The target is the fimbrial-type adhesion domain-containing protein from Burkholderia.

Target sequence: MGTVSAGDFEGVDTKTTPKDFKIMLKNCPGGMNSIKYQLDPTTPIKDKSNSVITLQAGGATGVGLQLMDNSGSAVPLQEAIPVSDYHGSGGNFTIPLKAAYYQTDSKITGGAANAAVDFTMTYE

Starting nanobody, the binder, with residues counted sequentially along the chain: QVQLQESGGGLVQPGGSLRLSCAASGSISDDFFHGWYRQPPGKQREWVATIISKGFILYADSVKGRFAISRDNAKNTVYLQMNDLKPEDTAVYYCNAEDDDSESWGQGTQVTVSS

Here is the predicted structure of the unmutated complex.
């Protein structure tokens, strides 16, 4: 969603229903020891252990965005993460992820809820 | 089933700008996420950007700060604004749309940045 309101949340450390998405890695090379990805937020990290980033300025307050892996666990930010299905053979790979808005403060001001993340691949 | 049509490609000088559009038809819901991919001449298709819901975006490192993806839900259209274009950005650009159950791709639009 591009906006949030106070009524969407049930208290500090609660979140909206996670939205599933994936990034498709096309035609990755074979013969590498590993393929890794890294997520680097363009806004400050609010809670690194829960992978919650702040929203872009000028919008909603008291809310951040949580990034999660397919199991719903926080996905590390600013750290290289192995593509687990890569075992040296080339081909296509998928990185399944989830995102949710996360209440960081007891008081929420509604508004625009924009965030962006840079995604970097490393081949070793 | 979602049908996608890209448009807005063309020939542009280095440093120039283009805006690509990806119009969707058929059944579209808020559950869809959208991406742009590109295939440079003689190379593999590579991911460029993804938009999840209207407000959450991921960019490939090679385009950060230069490209902007956006979505207009009323028009069922996703855009890719490409600024400060470089010859390395020359490629066929493809959009896709996905949800849990389906994945659709457009036919592609050519972008050529002459040096």
């Amino acid at each position: 969603m591009g906006t949030v309101s106070a009524g969407d949340f049930e208290g500090v450390d609660t979140k909206t229903t996670p939205k599933d998405f994936k990034i498709m890695l096309k035609n990755c090379p074979g013969g590498m020891n590993s393929i890794k990805y890294q997520l680097d937020p363009t806004t400050p990290i609010k809670d690194k252990s829960n992978s919650v980033i702040t929203l872009q300025a000028g919008g909603a307050t008291g809310v951040g965005l949580q990034l999660m892996d397919n199991s719903g666990s926080a996905v590390p930010l600013q750290e290289a993460i192995p593509v687990s299905d890569y075992h040296g053979s080339g081909g296509n790979f998928t990185i399944p992820l989830k995102a949710a808005y996360y209440q960081t403060d007891s008081k929420i001001t509604g508004g625009a809820a924009n965030a962006a993340v840079d995604f970097t691949m490393t081949y070793e | 089933q979602v049908q996608l049509q890209e448009s807005g490609g063309g020939l542009v000088q280095p440093g120039g700008s283009l805006r690509l559009s990806c119009a969707a038809s058929g059944s579209i819901s808020d559950d869809f996420f959208h991406g742009w991919y590109r295939q440079p001449p003689g190379k593999q298709r590579e991911w460029v950007a993804t938009i999840i819901s209207k407000g959450f975006i991921l960019y490939a490192d090679s385009v950060k700060g230069r490209f902007a993806i956006s979505r207009d839900n009323a028009k069922n259209t996703v855009y890719l604004q490409m600024n400060d274009l470089k010859p390395e950005d020359t490629a066929v650009y493809y959009c896709n749309a996905e949800d849990d159950d389906s994945e659709s791709w457009g036919q592609g639009t050519q972008v050529t940045v002459s040096s």

All structures and outcomes described here were computed, not measured: each complex was predicted, and each design was judged on its modelled interface.

The first trial made the mutation p.Asp31Tyr in CDR1 of the starting design, which served as the first incumbent. Asp31 held the target's Lys19 through a backbone hydrogen bond, and its acidic side chain lay in the neighbourhood of that basic residue. The variant ranked lower than the incumbent, which was kept. The model did not place Tyr31 reliably enough to list its contacts. A plausible reason is that tyrosine gave up a negative charge close to a lysine.

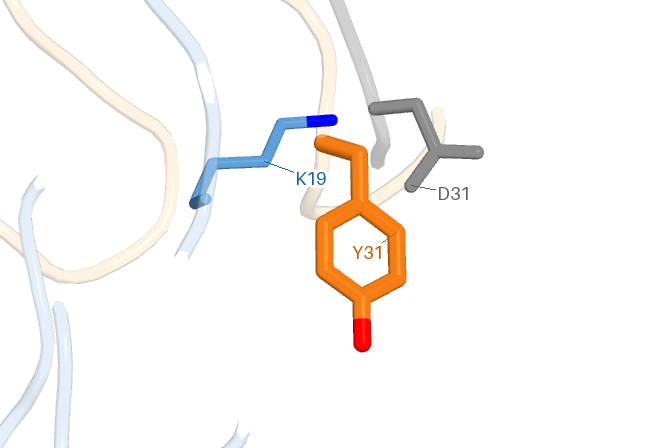
Close-up of p.Asp31Tyr, with the old side chain in gray, the new one in orange and the target's Lys19 in blue. Each close-up shows one of several predicted models, with close polar atoms joined by dashes; the text goes by what most predictions agree on, which may be fewer bonds.

Trial 2 tested p.Ser53Arg in CDR2. Ser53 sat at the edge of the interface, making only slight contact with the target's Met1 and Lys19. The mutation was predicted to be neutral, and the incumbent stayed in place. Arg53 did reach further, lying against Lys19, but both side chains are positively charged, which probably offset whatever the added contact offered.

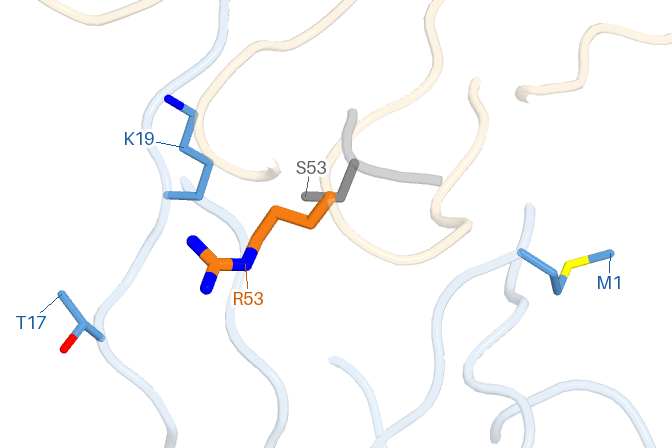
Close-up of p.Ser53Arg, with the target's Met1, Thr17 and Lys19.

Trial 3 introduced p.Phe56Lys, also in CDR2. Phe56 was surrounded by the target's Phe21, Leu65, Leu67, Ala99, Ala115 and Val117, an almost wholly nonpolar setting. The mutation was predicted to be strongly deleterious, and the incumbent was retained. No dependable position was obtained for Lys56. The likely explanation is that a charged side chain is poorly suited to such greasy surroundings.

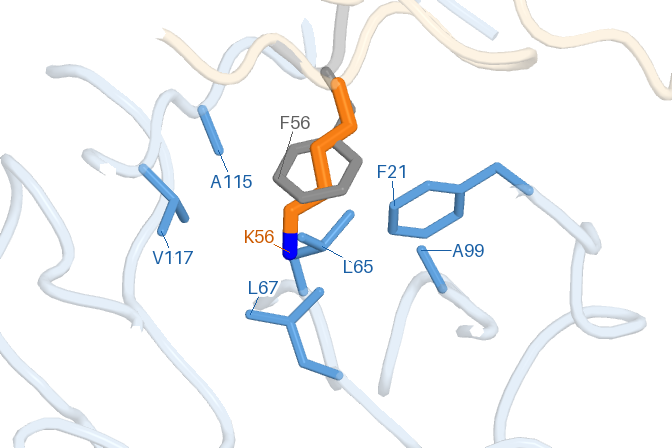
Close-up of p.Phe56Lys, the variant laid onto the earlier design's pose, with the target's Phe21, Leu65, Leu67, Ala99, Ala115 and Val117.

In trial 4, two mutations were made together: p.Phe32Tyr in CDR1 and p.Leu58Ala in CDR2. Phe32 only grazed the target's Lys19, whereas Leu58 rested against its Phe21. Predicted binding was reduced, so the incumbent was unchanged. Neither new residue was modelled with confidence, and the pair alone could not show which mutation was responsible. Shortening Leu58 would be expected to remove nonpolar contact with Phe21.

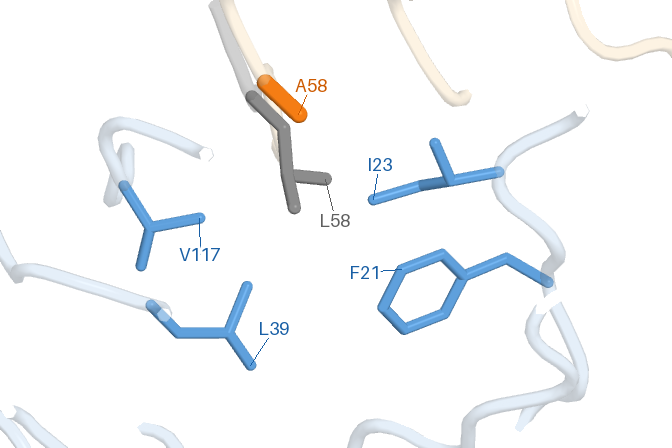
Close-up of p.Leu58Ala from the double mutant, with the target's Phe21, Ile23, Leu39 and Val117.

Trial 5 made p.Leu58Ala by itself, again replacing the leucine that lay on the target's Phe21. This variant, too, ranked lower than the incumbent, which remained the reference. Ala58 could not be placed confidently, but the single mutation showed that trimming this side chain was enough to bring a predicted loss. Alanine is probably too small to cover Phe21 as leucine did. What p.Phe32Tyr contributed in the previous trial remained unknown.

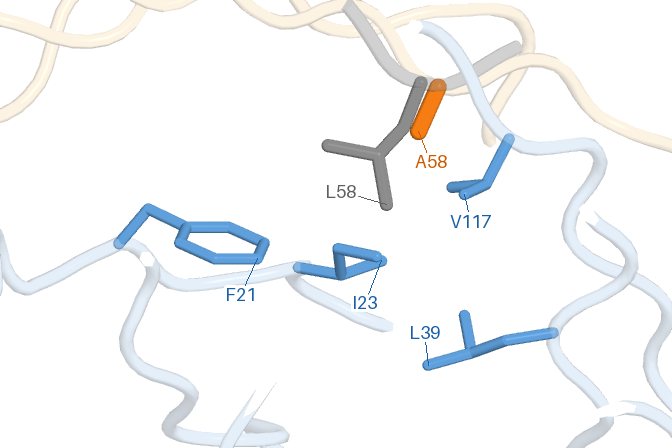
Close-up of p.Leu58Ala as a single mutation, with the target's Phe21, Ile23, Leu39 and Val117.

Trial 6 combined p.Ile52Lys and p.Gly55Val, both in CDR2. Ile52 packed against the target's Lys19 and Phe21, while Gly55 shared a backbone-to-backbone hydrogen bond with its Ala115. The double mutant was predicted to be highly damaging and was not carried forward. Neither replacement had a trustworthy modelled position. Lys52 would have put a positive charge near Lys19, a likely source of trouble, but the share due to Val55 could not be separated.

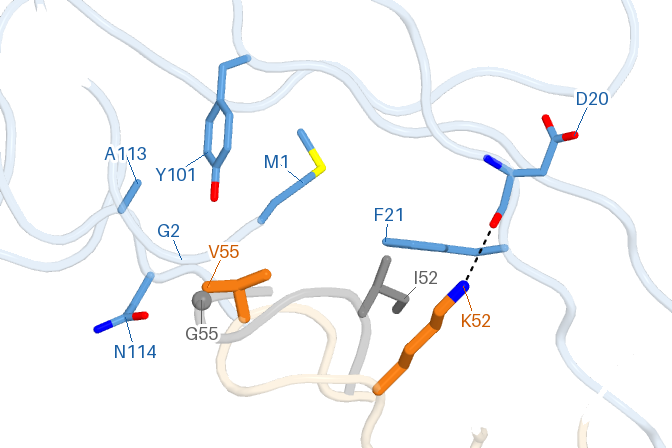
Close-up of p.Ile52Lys and p.Gly55Val, with the target's Met1, Gly2, Asp20, Phe21, Tyr101, Ala113 and Asn114.

Trial 7 tested p.Ile57Trp in CDR2. Ile57 was joined to the target's Ala115 and Val117 by backbone-to-backbone hydrogen bonds. Predicted affinity was essentially unchanged, and the incumbent stayed. Trp57 kept those bonds and spread over Asn114, Ala115 and Ala116. Elsewhere, the binder's Glu98 gained a salt bridge with the target's Lys26, but Trp47 lost its packing on Ile23 and Ile52 its packing on Lys19. The larger aromatic surface may simply have been balanced by these losses.

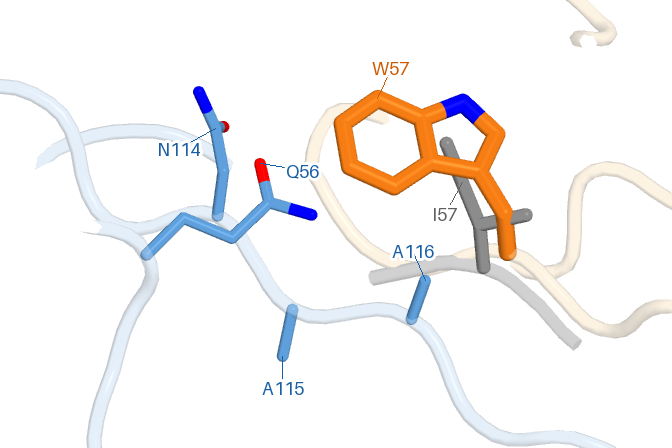
Close-up of p.Ile57Trp, with the target's Gln56, Asn114, Ala115 and Ala116.

Trial 8 turned to the neighbouring CDR2 position 54 with p.Lys54Met. Lys54 was peripheral, coming only lightly against the target's Met1 and Gly2. The mutation was predicted to be tolerated, without a clear gain, so the incumbent was kept. Met54 nevertheless packed against Lys19, Ala99, Ala100 and Tyr101, and its backbone formed a hydrogen bond to Tyr101. At the same time, Ile52 moved off Lys19 and Phe56 off Ala99, so the new nonpolar contact may have come at the expense of the old.

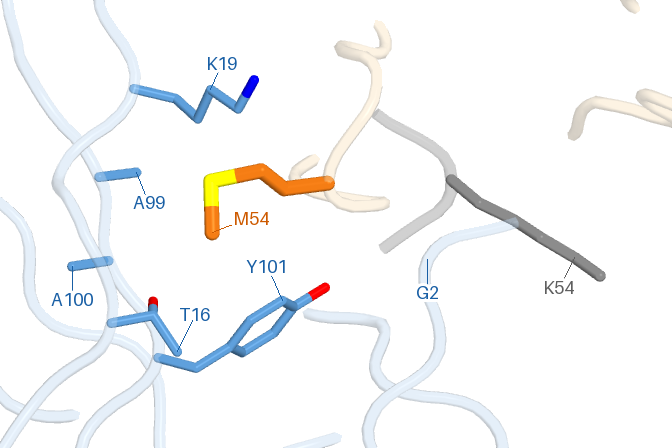
Close-up of p.Lys54Met, the old binder laid onto the new pose, with the target's Gly2, Thr16, Lys19, Ala99, Ala100 and Tyr101.

Trial 9 paired p.Lys54Val with p.Ile57Met. In the incumbent, Lys54 was still the lightly engaged residue near the target's Met1 and Gly2, and Ile57 still held Ala115 and Val117 through its backbone. The pair was predicted to be highly advantageous and became the new incumbent. Val54 packed against Lys19 and Tyr101 and made a backbone hydrogen bond to Tyr101; Met57 kept its backbone bonds and added contact with Ala116. Exchanging a charged side chain for a nonpolar one probably suited this surface, although the two mutations were not tested separately.

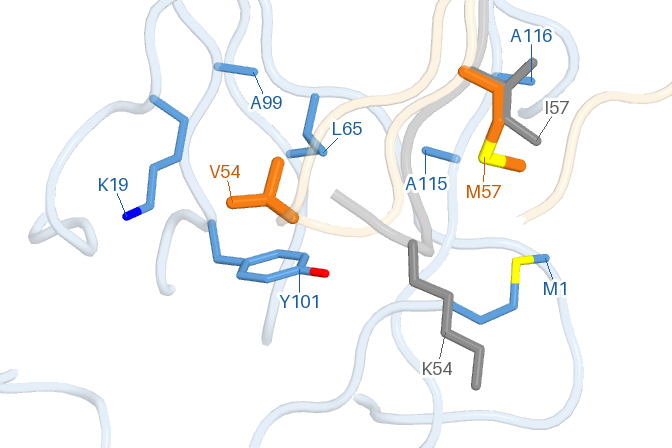
Close-up of p.Lys54Val and p.Ile57Met, with the target's Met1, Lys19, Leu65, Ala99, Tyr101, Ala115 and Ala116.

Trial 10 returned to position 56 with p.Phe56Leu, made on the design carrying Val54 and Met57. Phe56 there touched the target's Phe21, Leu65, Leu67, Ala115, Ala116 and Val117. The variant ranked higher and replaced the incumbent. Leu56 itself had fewer contacts, with only Phe21 and Leu65, but the binder's Thr50 now packed on Ile23 and Val54 on Ala99. The smaller nonpolar side chain may have let its neighbours fit more closely.

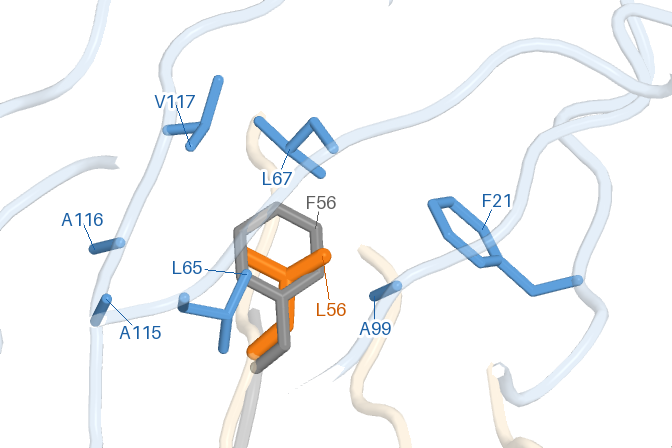
Close-up of p.Phe56Leu, with the target's Phe21, Leu65, Leu67, Ala99, Ala115, Ala116 and Val117.

Trial 11 moved to CDR3 with p.Glu98Ile. Glu98 formed a salt bridge with the target's Lys22 and also lay against Met24. Predicted binding was improved, and the Ile98 design became the incumbent. Ile98 still packed on both residues, though without the salt bridge. One reading is that a nonpolar side chain matched Met24 well enough to outweigh the lost charge pairing.

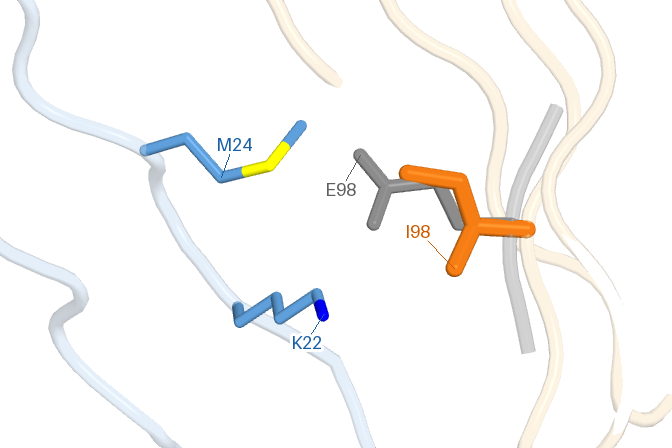
Close-up of p.Glu98Ile, with the target's Lys22 and Met24.

Trial 12 placed a large aromatic residue at a glycine in CDR2, p.Gly55Phe. Gly55 contributed a backbone-to-backbone hydrogen bond with the target's Ala115. Predicted affinity was far lower, and the incumbent was retained. Phe55 preserved that bond and even packed on Met1, Lys19, Leu65 and Ala99. However, the binder's Tyr37 lost contact with Met24, Thr50 with Ile23 and Val54 with Lys19. The added bulk probably disturbed an arrangement that already fitted.

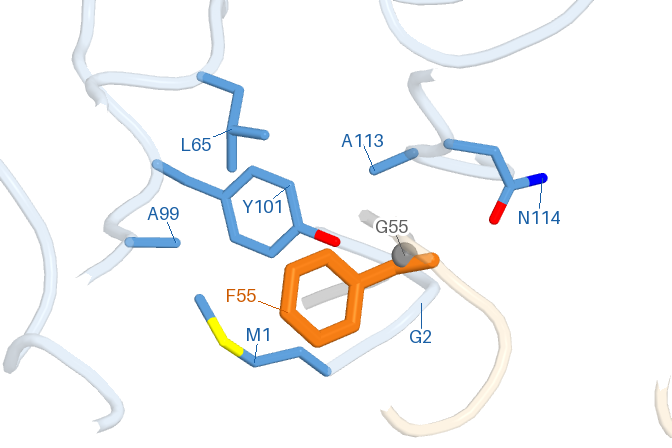
Close-up of p.Gly55Phe, with the target's Met1, Gly2, Leu65, Ala99, Tyr101, Ala113 and Asn114.

Trial 13 tested p.Val54Gly. Val54 packed on the target's Lys19, Ala99 and Tyr101 and held Tyr101 with a backbone hydrogen bond. The mutation was predicted to be severely damaging, leaving the incumbent in place. Gly54 made only fleeting contact with Gly2 and Asn114, and its bond to Tyr101 was gone. Farther away, Arg71 lost its backbone bond with Met1 and Trp105 its packing on Met24. Glycine, having no side chain, could not replace valine's nonpolar contact.

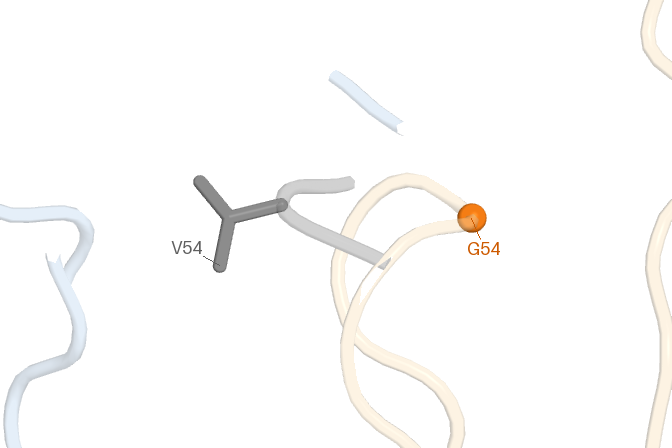
Close-up of p.Val54Gly, the old binder laid onto the new pose, with no target residue near enough to be drawn.

Trial 14 made p.Tyr59Arg at the end of CDR2. Tyr59 was paired with the target's Val117 and Phe119 through backbone-to-backbone hydrogen bonds. The variant ranked lower, and the incumbent was unchanged. Arg59 kept both bonds and gained a salt bridge with Asp118, while the binder's Gln44 lost its hydrogen bond to Asn27. These contacts do not readily explain the decline; a new charge pair was evidently not sufficient for a better prediction.

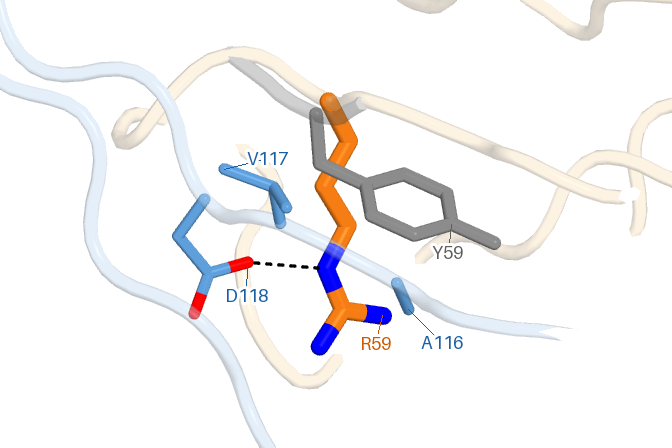
Close-up of p.Tyr59Arg, with the target's Ala116, Val117 and Asp118.

Trial 15 changed CDR3 through p.Glu103Ile. Glu103 had only marginal contact with the target's Met24. The mutation was predicted to be neutral, so the incumbent stayed. Ile103 packed more fully on Met24, as a nonpolar side chain might, but Ile98 lost its contact with Lys22 and Gln44 its hydrogen bond to Asn27, perhaps cancelling the benefit.

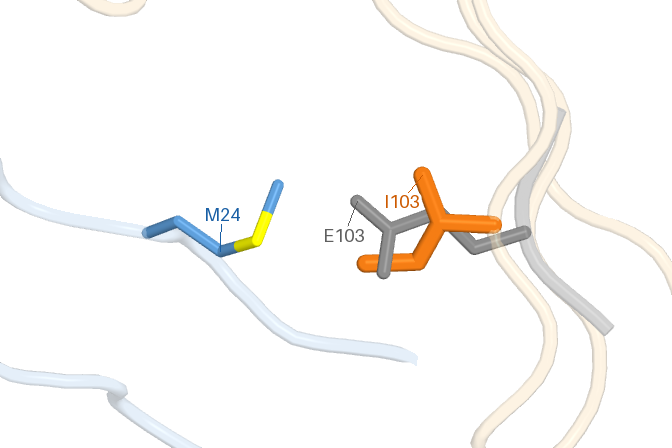
Close-up of p.Glu103Ile, with the target's Met24.

Trial 16 joined p.Phe33Asn in CDR1 to p.Met57Leu in CDR2. Phe33 packed on the target's Phe21 and Lys22; Met57 packed on Met1 and Ala116 and kept its backbone bonds with Ala115 and Val117. The pair was predicted to be strongly deleterious, and the incumbent was kept. Asn33 scarcely met Phe21 and Lys22, whereas Leu57 lost Met1 but retained its other contacts. The smaller, polar asparagine may have been the weaker match, but the trial did not separate the two mutations.

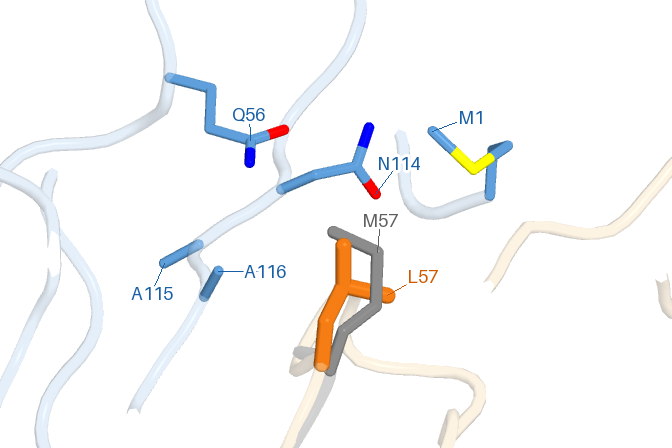
Close-up of p.Met57Leu from the double mutant, with the target's Met1, Gln56, Asn114, Ala115 and Ala116.

The overall best design was therefore the incumbent from trial 11, carrying p.Lys54Val, p.Phe56Leu, p.Ile57Met and p.Glu98Ile. It was predicted to be far better than the starting nanobody.

Final design: QVQLQESGGGLVQPGGSLRLSCAASGSISDDFFHGWYRQPPGKQREWVATIISVGLMLYADSVKGRFAISRDNAKNTVYLQMNDLKPEDTAVYYCNAIDDDSESWGQGTQVTVSS

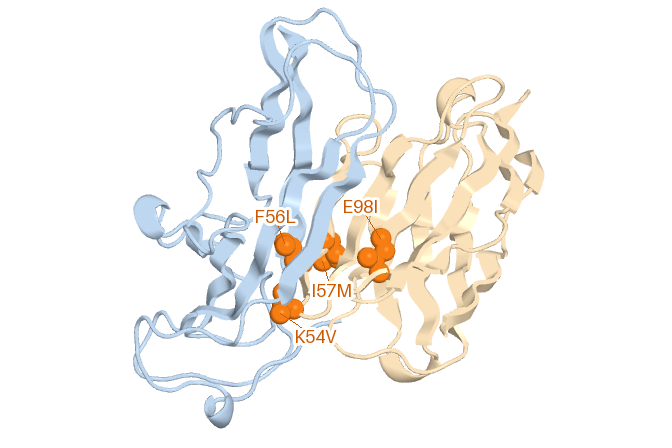
The whole final complex, with the target in pale blue, the binder in pale orange and the side chains that differ from the start as orange spheres.

Taken together, the predictions favoured a binder whose CDR2 ran along the target's Ala115 to Phe119 through backbone hydrogen bonds from Gly55, Met57, Tyr59 and Asp61, with nonpolar side chains filling the spaces around them. Position 56 called for a medium-sized nonpolar residue: leucine ranked above phenylalanine, and lysine was strongly disfavoured. Leucine was preferred to alanine at 58, against Phe21. At 54, valine was much better than glycine once the other changes were in place, although its gain over lysine was seen only alongside Met57, and methionine alone had been neutral. Position 98 favoured isoleucine over glutamate, facing Lys22 and Met24. Gly55 was best left alone, since phenylalanine was heavily penalized there and valine failed in company with Lys52. Asp31, near Lys19, was preferred to tyrosine, and Tyr59 to arginine. Phe33 and Ile52 also seemed worth keeping, though each was tested only in a pair. Positions 53 and 103 were more permissive, and 57 accepted tryptophan without a clear change. What the predictions advised against was charge within the nonpolar CDR2 contacts, bulk at Gly55, and the assumption that an added contact or salt bridge must improve binding.